Biochemist: Our starting design is a nanobody against a Cyclic-phosphate processing Receiver domain-containing protein from Bacillaceae.

The target is: MKLFVDDTRPVPYGFLLANSADEAISLCEQHHFDLISLDFNLGFRKKTGLDFIKEFINRGLYVAHINIHSDDQIDVRYIIEEINLAIIEGKLNKEMMITRISY

The nanobody is: QLQLVESGGGLVQAGGSLRLSCTASGSTDAMGWFRQGPGKEREFVAVIFRATDRTYYVDSVKGRFTISRDNAKNTLYLQMNSLKSEDTAVYYCAASGEEFKYIFNYWGKGTRVTVSS

Predicted structure:
Amino acid sequence: MKLFVDDTRPVPYGFLLANSADEAISLCEQHHFDLISLDFNLGFRKKTGLDFIKEFINRGLYVAHINIHSDDQIDVRYIIEEINLAIIEGKLNKEMMITRISY
Amino acid sequence: QLQLVESGGGLVQAGGSLRLSCTASGSTDAMGWFRQGPGKEREFVAVIFRATDRTYYVDSVKGRFTISRDNAKNTLYLQMNSLKSEDTAVYYCAASGEEFKYIFNYWGKGTRVTVSS
């Protein structure tokens, strides 16, 4: 299964959609995903893709492949740094795939 | 292709201070320090992230070690204060390239720090 976390973009073929960080976390607890594709900005005054990834890691959830489809370079850096810290702490596998594909 | 060269290791008495340096041959996203003590596995010490200036330390060095960088010189520093015998190790500089594939893909050859009683 593939998860697409975005509040505005159309969901790509073969993906399940989450419009919010909390919805994305709920779906990750109900299903096993092979790929999660994140946007950072999920709406005005709402939790971000960074908030999602922090909670995902904190709950001990697992995925083999994370894609970051945000356009903003700094936003992407914040997400990548959080993932790298989790790998350093042994909370995520260092062999996890990270990509920047646009769907 | 990215090369990392450490310097500043040496012999120091317990309670003393030492400053390590690492010069990178090009741009990096994250830079950090690891160490390997006698008969031990390599362990994480500290990391600094270029884009955000965020830092993170292993608990055993918090309050004693400070990681910093000079982006103009592509140089990473580790200021080590209040040194203890358990800090004796070979210290390795490590870096990630600007690609998002891997963390700490590049490693220096290490610089030896010996803390005597």

How does it sit?

Structural biologist: The structures and binding effects, however plausible, are all computed rather than measured. Numbering each chain sequentially, with no antibody scheme, the binder lies along a target helix. Its D29 pairs with target R77, its T52 and R54 engage an acidic patch around E81, and its F44, F49, Y56 and F104 cover the stretch around L85 and I88. Each design is compared with the best so far, the reference.

Biochemist: What does R to S at position 54 do?

Structural biologist: Binder R54 forms salt bridges with target E81 and E82. The design ranks far worse. It cannot be placed reliably on the target, which suggests that the starting interface depends on that charge pairing.

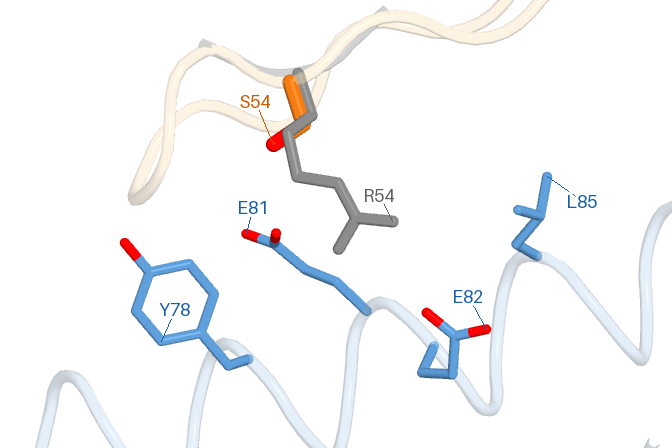
R to S at position 54 near target Y78, E81, E82 and L85, with the old side chain gray, the new one orange and target residues blue. Throughout, dashed lines are the polar contacts of just the one model drawn; some don't hold up in repeat predictions, and the text doesn't count them.

Biochemist: And T to S at position 52?

Structural biologist: The threonine rests against target Y78 and E81 and hydrogen bonds to E81. The design scores level with the reference, which stays. Serine keeps Y78 and the hydrogen bond and adds a backbone bond to E81, but binder R54 loses its bridge to E81, so gains and losses may cancel.

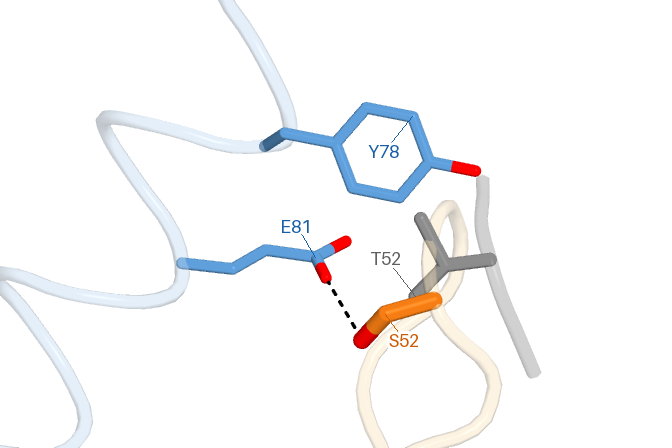
T to S at position 52, beside target Y78 and E81.

Biochemist: What about A to V at position 51, E to D at 99, K to L at 101 and I to P at 103?

Structural biologist: Binder A51 touches target R77 and I103 touches target N84, while E99 and K101 make no lasting contact. This design ranks far better and becomes the reference. V51 spreads across target R77, Y78 and E81, with a backbone hydrogen bond to E81. L101 nestles against target I80, I98 and R100 and makes a backbone bond to N84. P103 adds target I88, and D99 stays free. More buried nonpolar surface probably helps, though no single edit can take the credit.

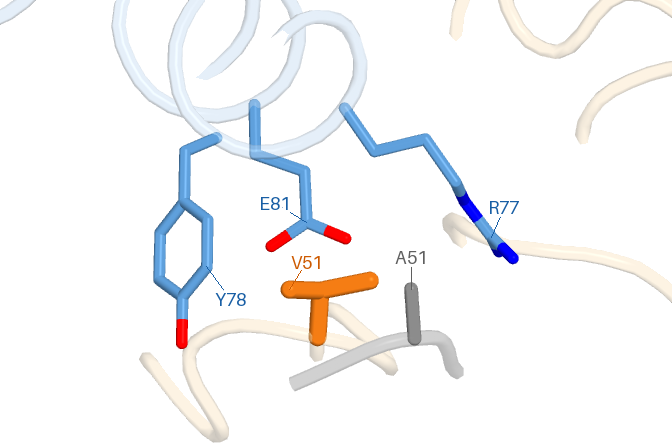
A to V at position 51, with target R77, Y78 and E81.

Biochemist: How does T to S at position 52 fare on this background?

Structural biologist: Here the threonine touches target Y78 and E81 and already has the backbone bond to E81. The edit is predicted to be helpful and is carried forward. Serine retains the hydrogen bonding, and binder R50 gains a backbone bond to E81. Dropping the methyl group may let the loop settle now that valine is next door.

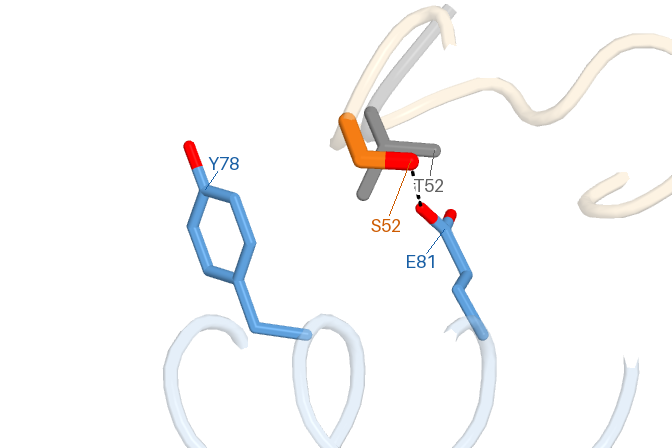
T to S at position 52, next to target Y78 and E81.

Biochemist: What happens with Y to N at position 102?

Structural biologist: The tyrosine lies on target I98 and hydrogen bonds to the strand backbone at M96 and I98. The design scores below the reference. Asparagine holds no steady contact, probably because it is too short to reach that strand.

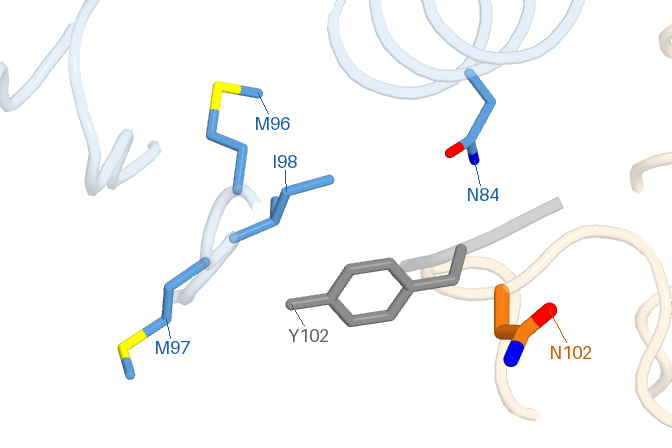
Y to N at position 102, with target N84, M96, M97 and I98.

Biochemist: And D to E at position 29 with R to N at 54?

Structural biologist: Binder D29 pairs with target R77 and lies against E81; R54 pairs with target E82 and leans on L85. The combination ranks far worse. E29 keeps the salt bridge, while N54 loses touch with the target. That loss or the longer acid could be responsible, and this design cannot separate them.

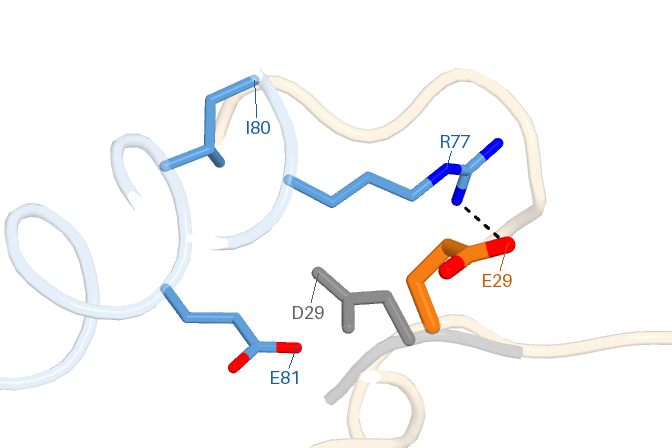
D to E at position 29, near target R77, I80 and E81.

Biochemist: What about D to G at position 29?

Structural biologist: The aspartate bridges to target R77, though it sits close to the like charge of E81. The edit is predicted to be harmful. Glycine makes no lasting contact, so the salt bridge seems worth more than any relief from repulsion.

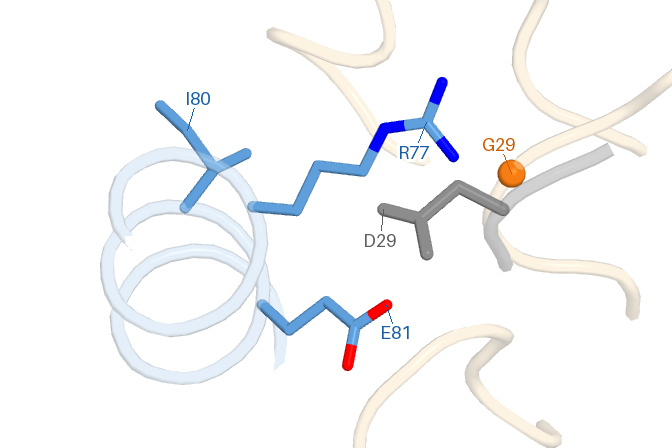
D to G at position 29, near target R77, I80 and E81.

Biochemist: Suppose R to S at position 54 comes with F to D at 100?

Structural biologist: Binder R54 contacts target E82 and L85, and F100 makes a backbone hydrogen bond to target R77. This design scores above the reference and replaces it. S54 only grazes L85, and D100 keeps the backbone bond, so the contacts don't explain the gain. An acid may suit the surroundings of R77 better than a phenyl ring. Neither edit is isolated here, but the arginine that mattered at the start is dispensable in this setting.

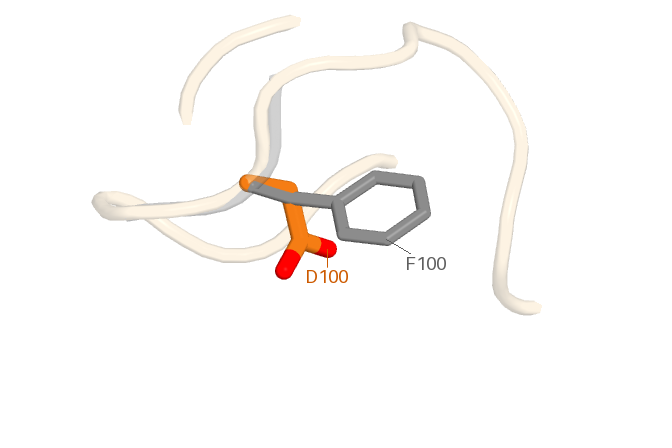
F to D at position 100, with no target residue near enough to draw.

Biochemist: Take Y to G at position 56, E to D at 98, L to Y at 101 and P to S at 103. What follows?

Structural biologist: Binder Y56 covers target L85, I88 and E89, and E98 has a backbone bond to target R77. L101 fits against target I80, I98, T99 and R100, and P103 against target N84 and I88. The design ranks far worse. G56 scarcely reaches the helix, Y101 contacts only target I98, and S103 disengages. Binder D98 and D100 gain salt bridges to R77, apparently too little to repay the lost packing.

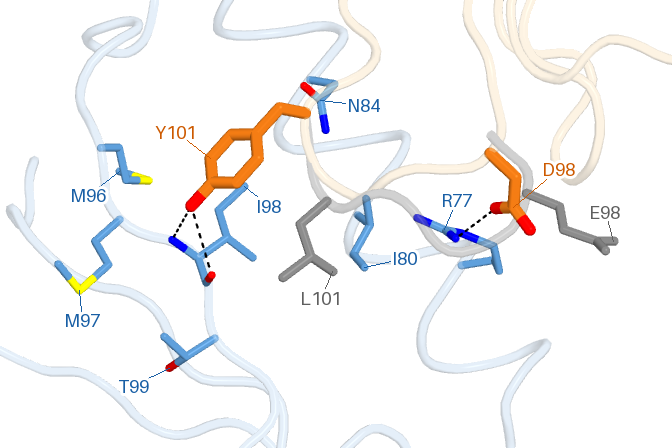
L to Y at position 101 and E to D at 98, with target R77, I80, N84 and M96 through T99.

Biochemist: And D to Y at position 100 with F to I at 104?

Structural biologist: Binder D100 has its backbone bond to target R77, and F104 rests on target I88. The pair scores far below the reference. Y100 lies against R77 and I80 without that bond, I104 still touches I88, and binder D29 loses packing. A ring at 100 may disturb its neighbors, though the smaller residue at 104 could also cost something.

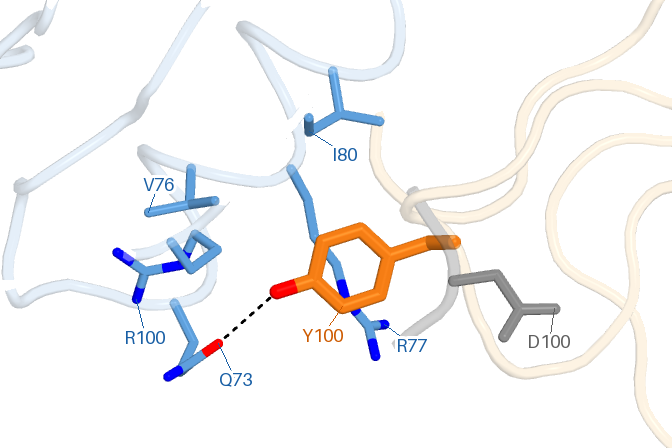
D to Y at position 100, among target Q73, V76, R77, I80 and R100.

Biochemist: How about S to Q at position 54?

Structural biologist: The serine just brushes target L85. The edit is predicted to be harmless but brings no gain, so the reference stands. Glutamine hydrogen bonds to target E82 and lies against L85; perhaps those contacts only repay the cost of ordering a flexible side chain.

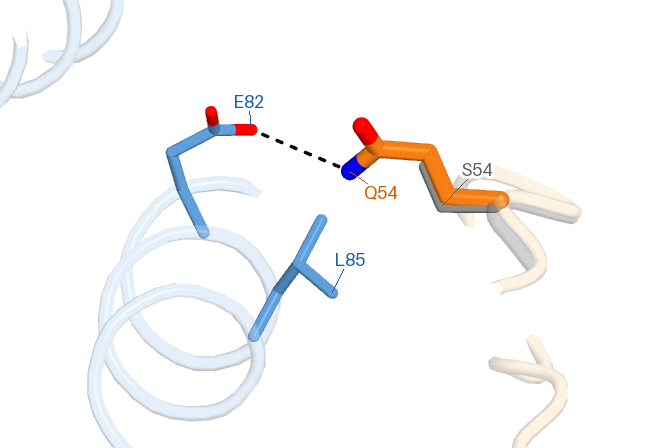
S to Q at position 54, beside target E82 and L85.

Biochemist: What of F to Y at position 49, V to L at 51, S to T at 52 and Y to L at 56?

Structural biologist: Binder F49 covers target E81, N84 and L85, V51 and S52 gather around target Y78 and E81, and Y56 spans target L85, I88 and E89. Together the edits rank far worse. Y49, L51 and T52 keep their predecessors' partners, but L56 misses L85. Binder V47 also leaves I88, and R50 loses its bond to E81. Several small misfits may add up.

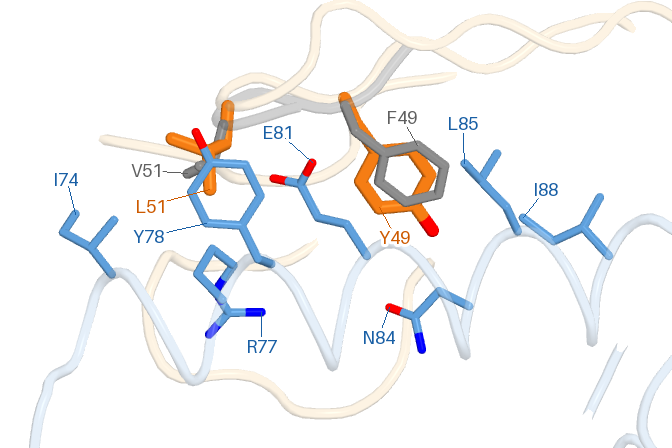
V to L at position 51 and F to Y at 49, with target residues including R77, Y78, E81, N84 and L85.

Biochemist: And D to W at position 100 alone?

Structural biologist: The aspartate's contact is the backbone bond to target R77. This edit is predicted to be very harmful. Tryptophan leans on R77 without that bond, and binder Y102 loses its hydrogen bond to target M96. Considering phenylalanine and tyrosine too, I infer that a small acid suits this position better than an aromatic ring.

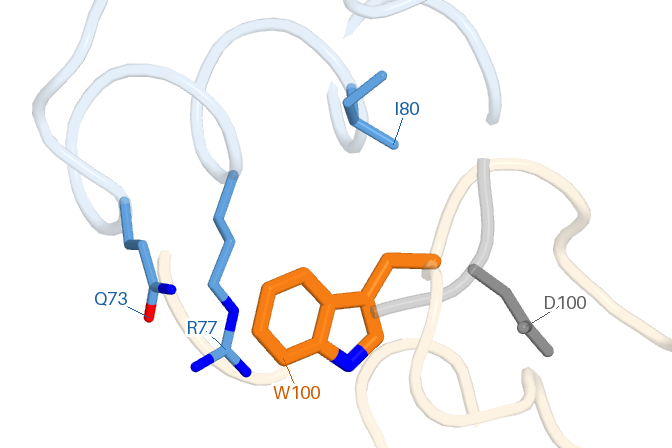
D to W at position 100, with target Q73, R77 and I80.

Biochemist: What comes of S to N at position 52 with Y to Q at 56?

Structural biologist: Binder S52 touches target Y78 and hydrogen bonds to E81, while Y56 lies over target L85, I88 and E89. The design ranks worse. N52 preserves the bonding, and Q56 gains a hydrogen bond to E89 but gives up I88. A polar bond may be a poor trade for the ring's nonpolar cover.

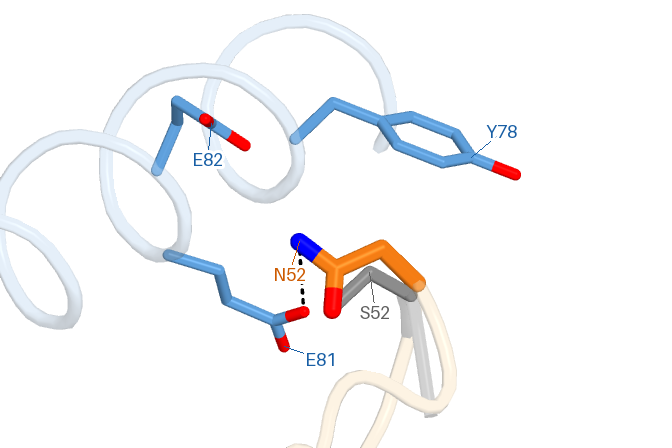
S to N at position 52, near target Y78, E81 and E82.

Biochemist: And F to L at position 49 with S to W at 52?

Structural biologist: Binder F49 sits over target E81, N84 and L85, and S52 bonds to E81. This pair scores far below the reference. Leucine reaches only E81, and tryptophan exchanges the E81 bonds for one to target Y78. Plausibly the first is too small to cover the helix and the second too large for its niche.

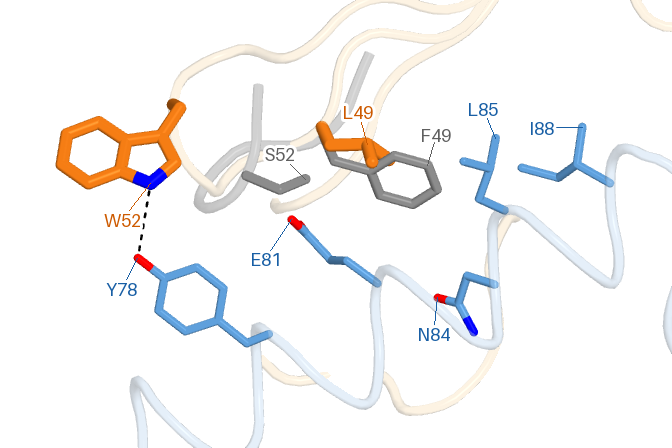
F to L at position 49 and S to W at 52, with target Y78, E81, N84, L85 and I88.

Biochemist: How do S to A at position 54 and Y to F at 56 compare?

Structural biologist: Binder S54 skims target L85, and Y56 covers L85, I88 and E89. The design ranks about the same, leaving the reference in place. Both replacements keep those contacts, suggesting that neither hydroxyl matters much.

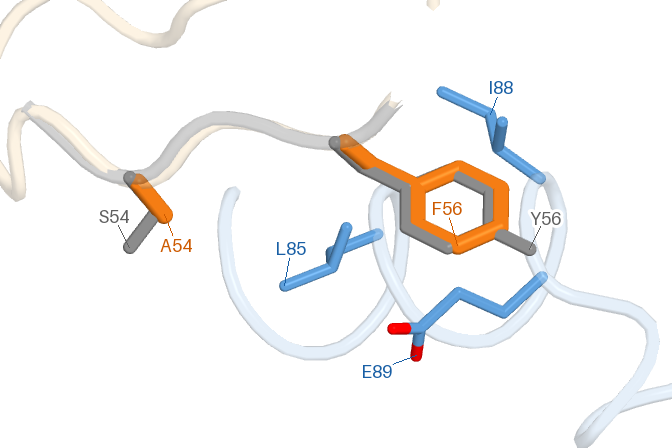
Y to F at position 56 and S to A at 54, with target L85, I88 and E89.

Biochemist: What if S to N at position 52 comes with Y to V at 56?

Structural biologist: Again the serine bonds to target E81 and the tyrosine spans target L85, I88 and E89. The result ranks far worse. Valine misses I88, and N52 touches Y78 and E81 but retains only the backbone hydrogen bond. Only position 56 differs from the glutamine design, so short, branched valine seems the poorer substitute for the ring.

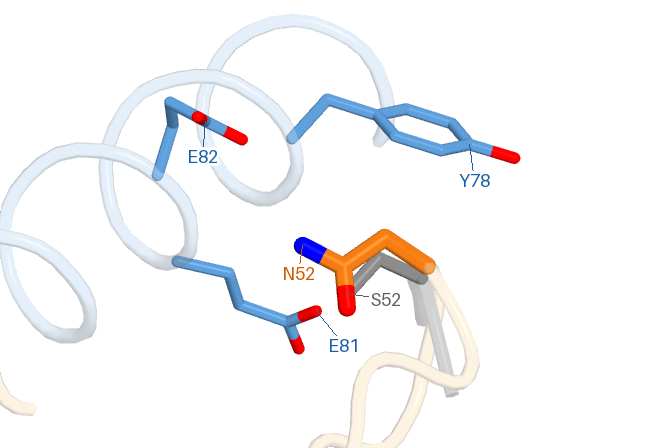
S to N at position 52, alongside target Y78, E81 and E82.

Biochemist: What does D to E at position 29 do by itself?

Structural biologist: The aspartate lies against target R77 and E81, with a salt bridge to R77. The design scores below the reference. Glutamate makes the same contacts, so they don't explain the drop; its extra length may simply fit less comfortably.

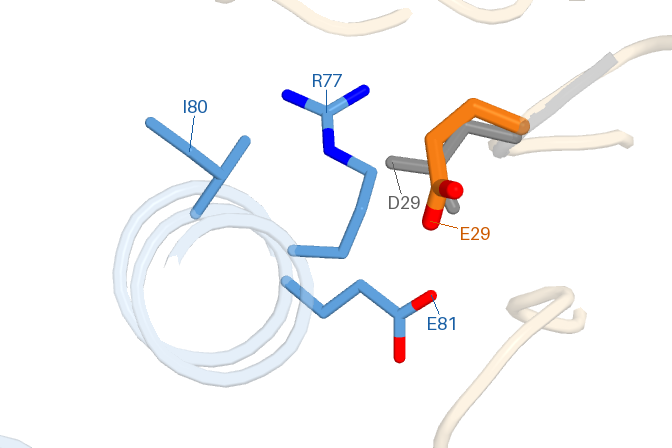
D to E at position 29, beside target R77, I80 and E81.

Biochemist: And E to V at position 98?

Structural biologist: Binder E98 makes a backbone hydrogen bond to target R77. The edit is predicted to be neutral and is not carried forward. Valine keeps that bond, which probably depends little on the side chain.

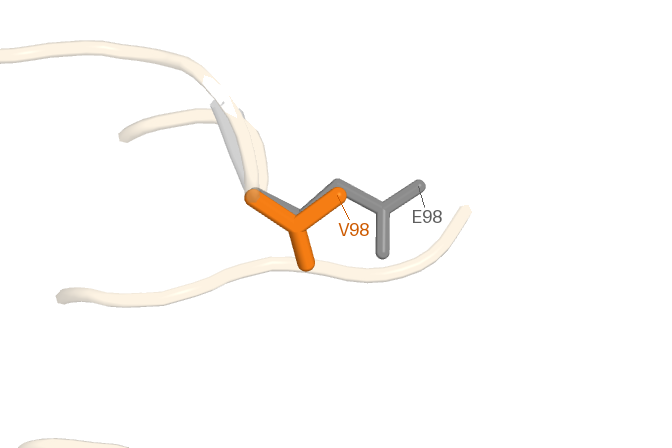
E to V at position 98, with no target residue close enough to show.

Biochemist: Which design is best overall?

Structural biologist: The one that brings in R to S at position 54 together with F to D at 100. It also carries V51, S52, D99, L101 and P103, and it ranks far better than the start, with a confidently predicted interface.

Its sequence is: QLQLVESGGGLVQAGGSLRLSCTASGSTDAMGWFRQGPGKEREFVAVIFRVSDSTYYVDSVKGRFTISRDNAKNTLYLQMNSLKSEDTAVYYCAASGEDDLYPFNYWGKGTRVTVSS

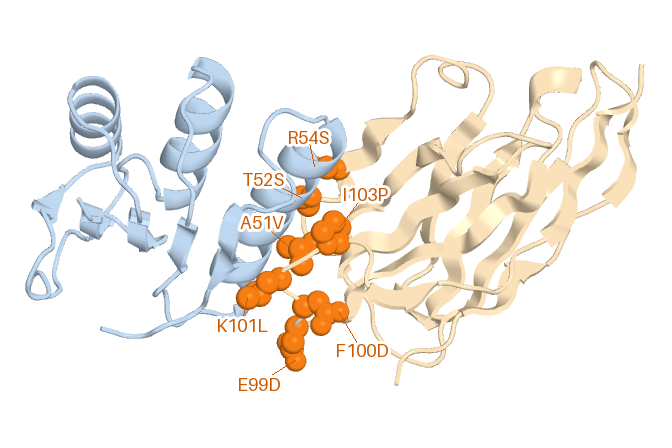
The whole final complex, with the target pale blue, the binder pale orange and side chains that differ from the start as orange spheres.

Biochemist: So what does this target want from a binder?

Structural biologist: The predictions favor nonpolar cover along the target helix at N84, L85 and I88, supplied by binder F44, V47, F49, P103, F104 and an aromatic ring at 56. They also favor reaching the target strand around I98 with L101 and Y102. Near target Y78 and E81, they prefer valine at 51 beside a small hydrogen-bonding serine at 52, and near target R77, aspartates at binder 29 and 100. The preferences at 49, 51, 56, 101, 103 and 104 rest on combined edits and are less certain.

With the rest in place, binder 98 accepts valine and 54 accepts serine, alanine or glutamine, although the starting design depends on its arginine there. The predictions argue against aromatic bulk at 100, lengthening or removing the acid at 29, giving up the rings at 56 and 102, and probably enlarging 52.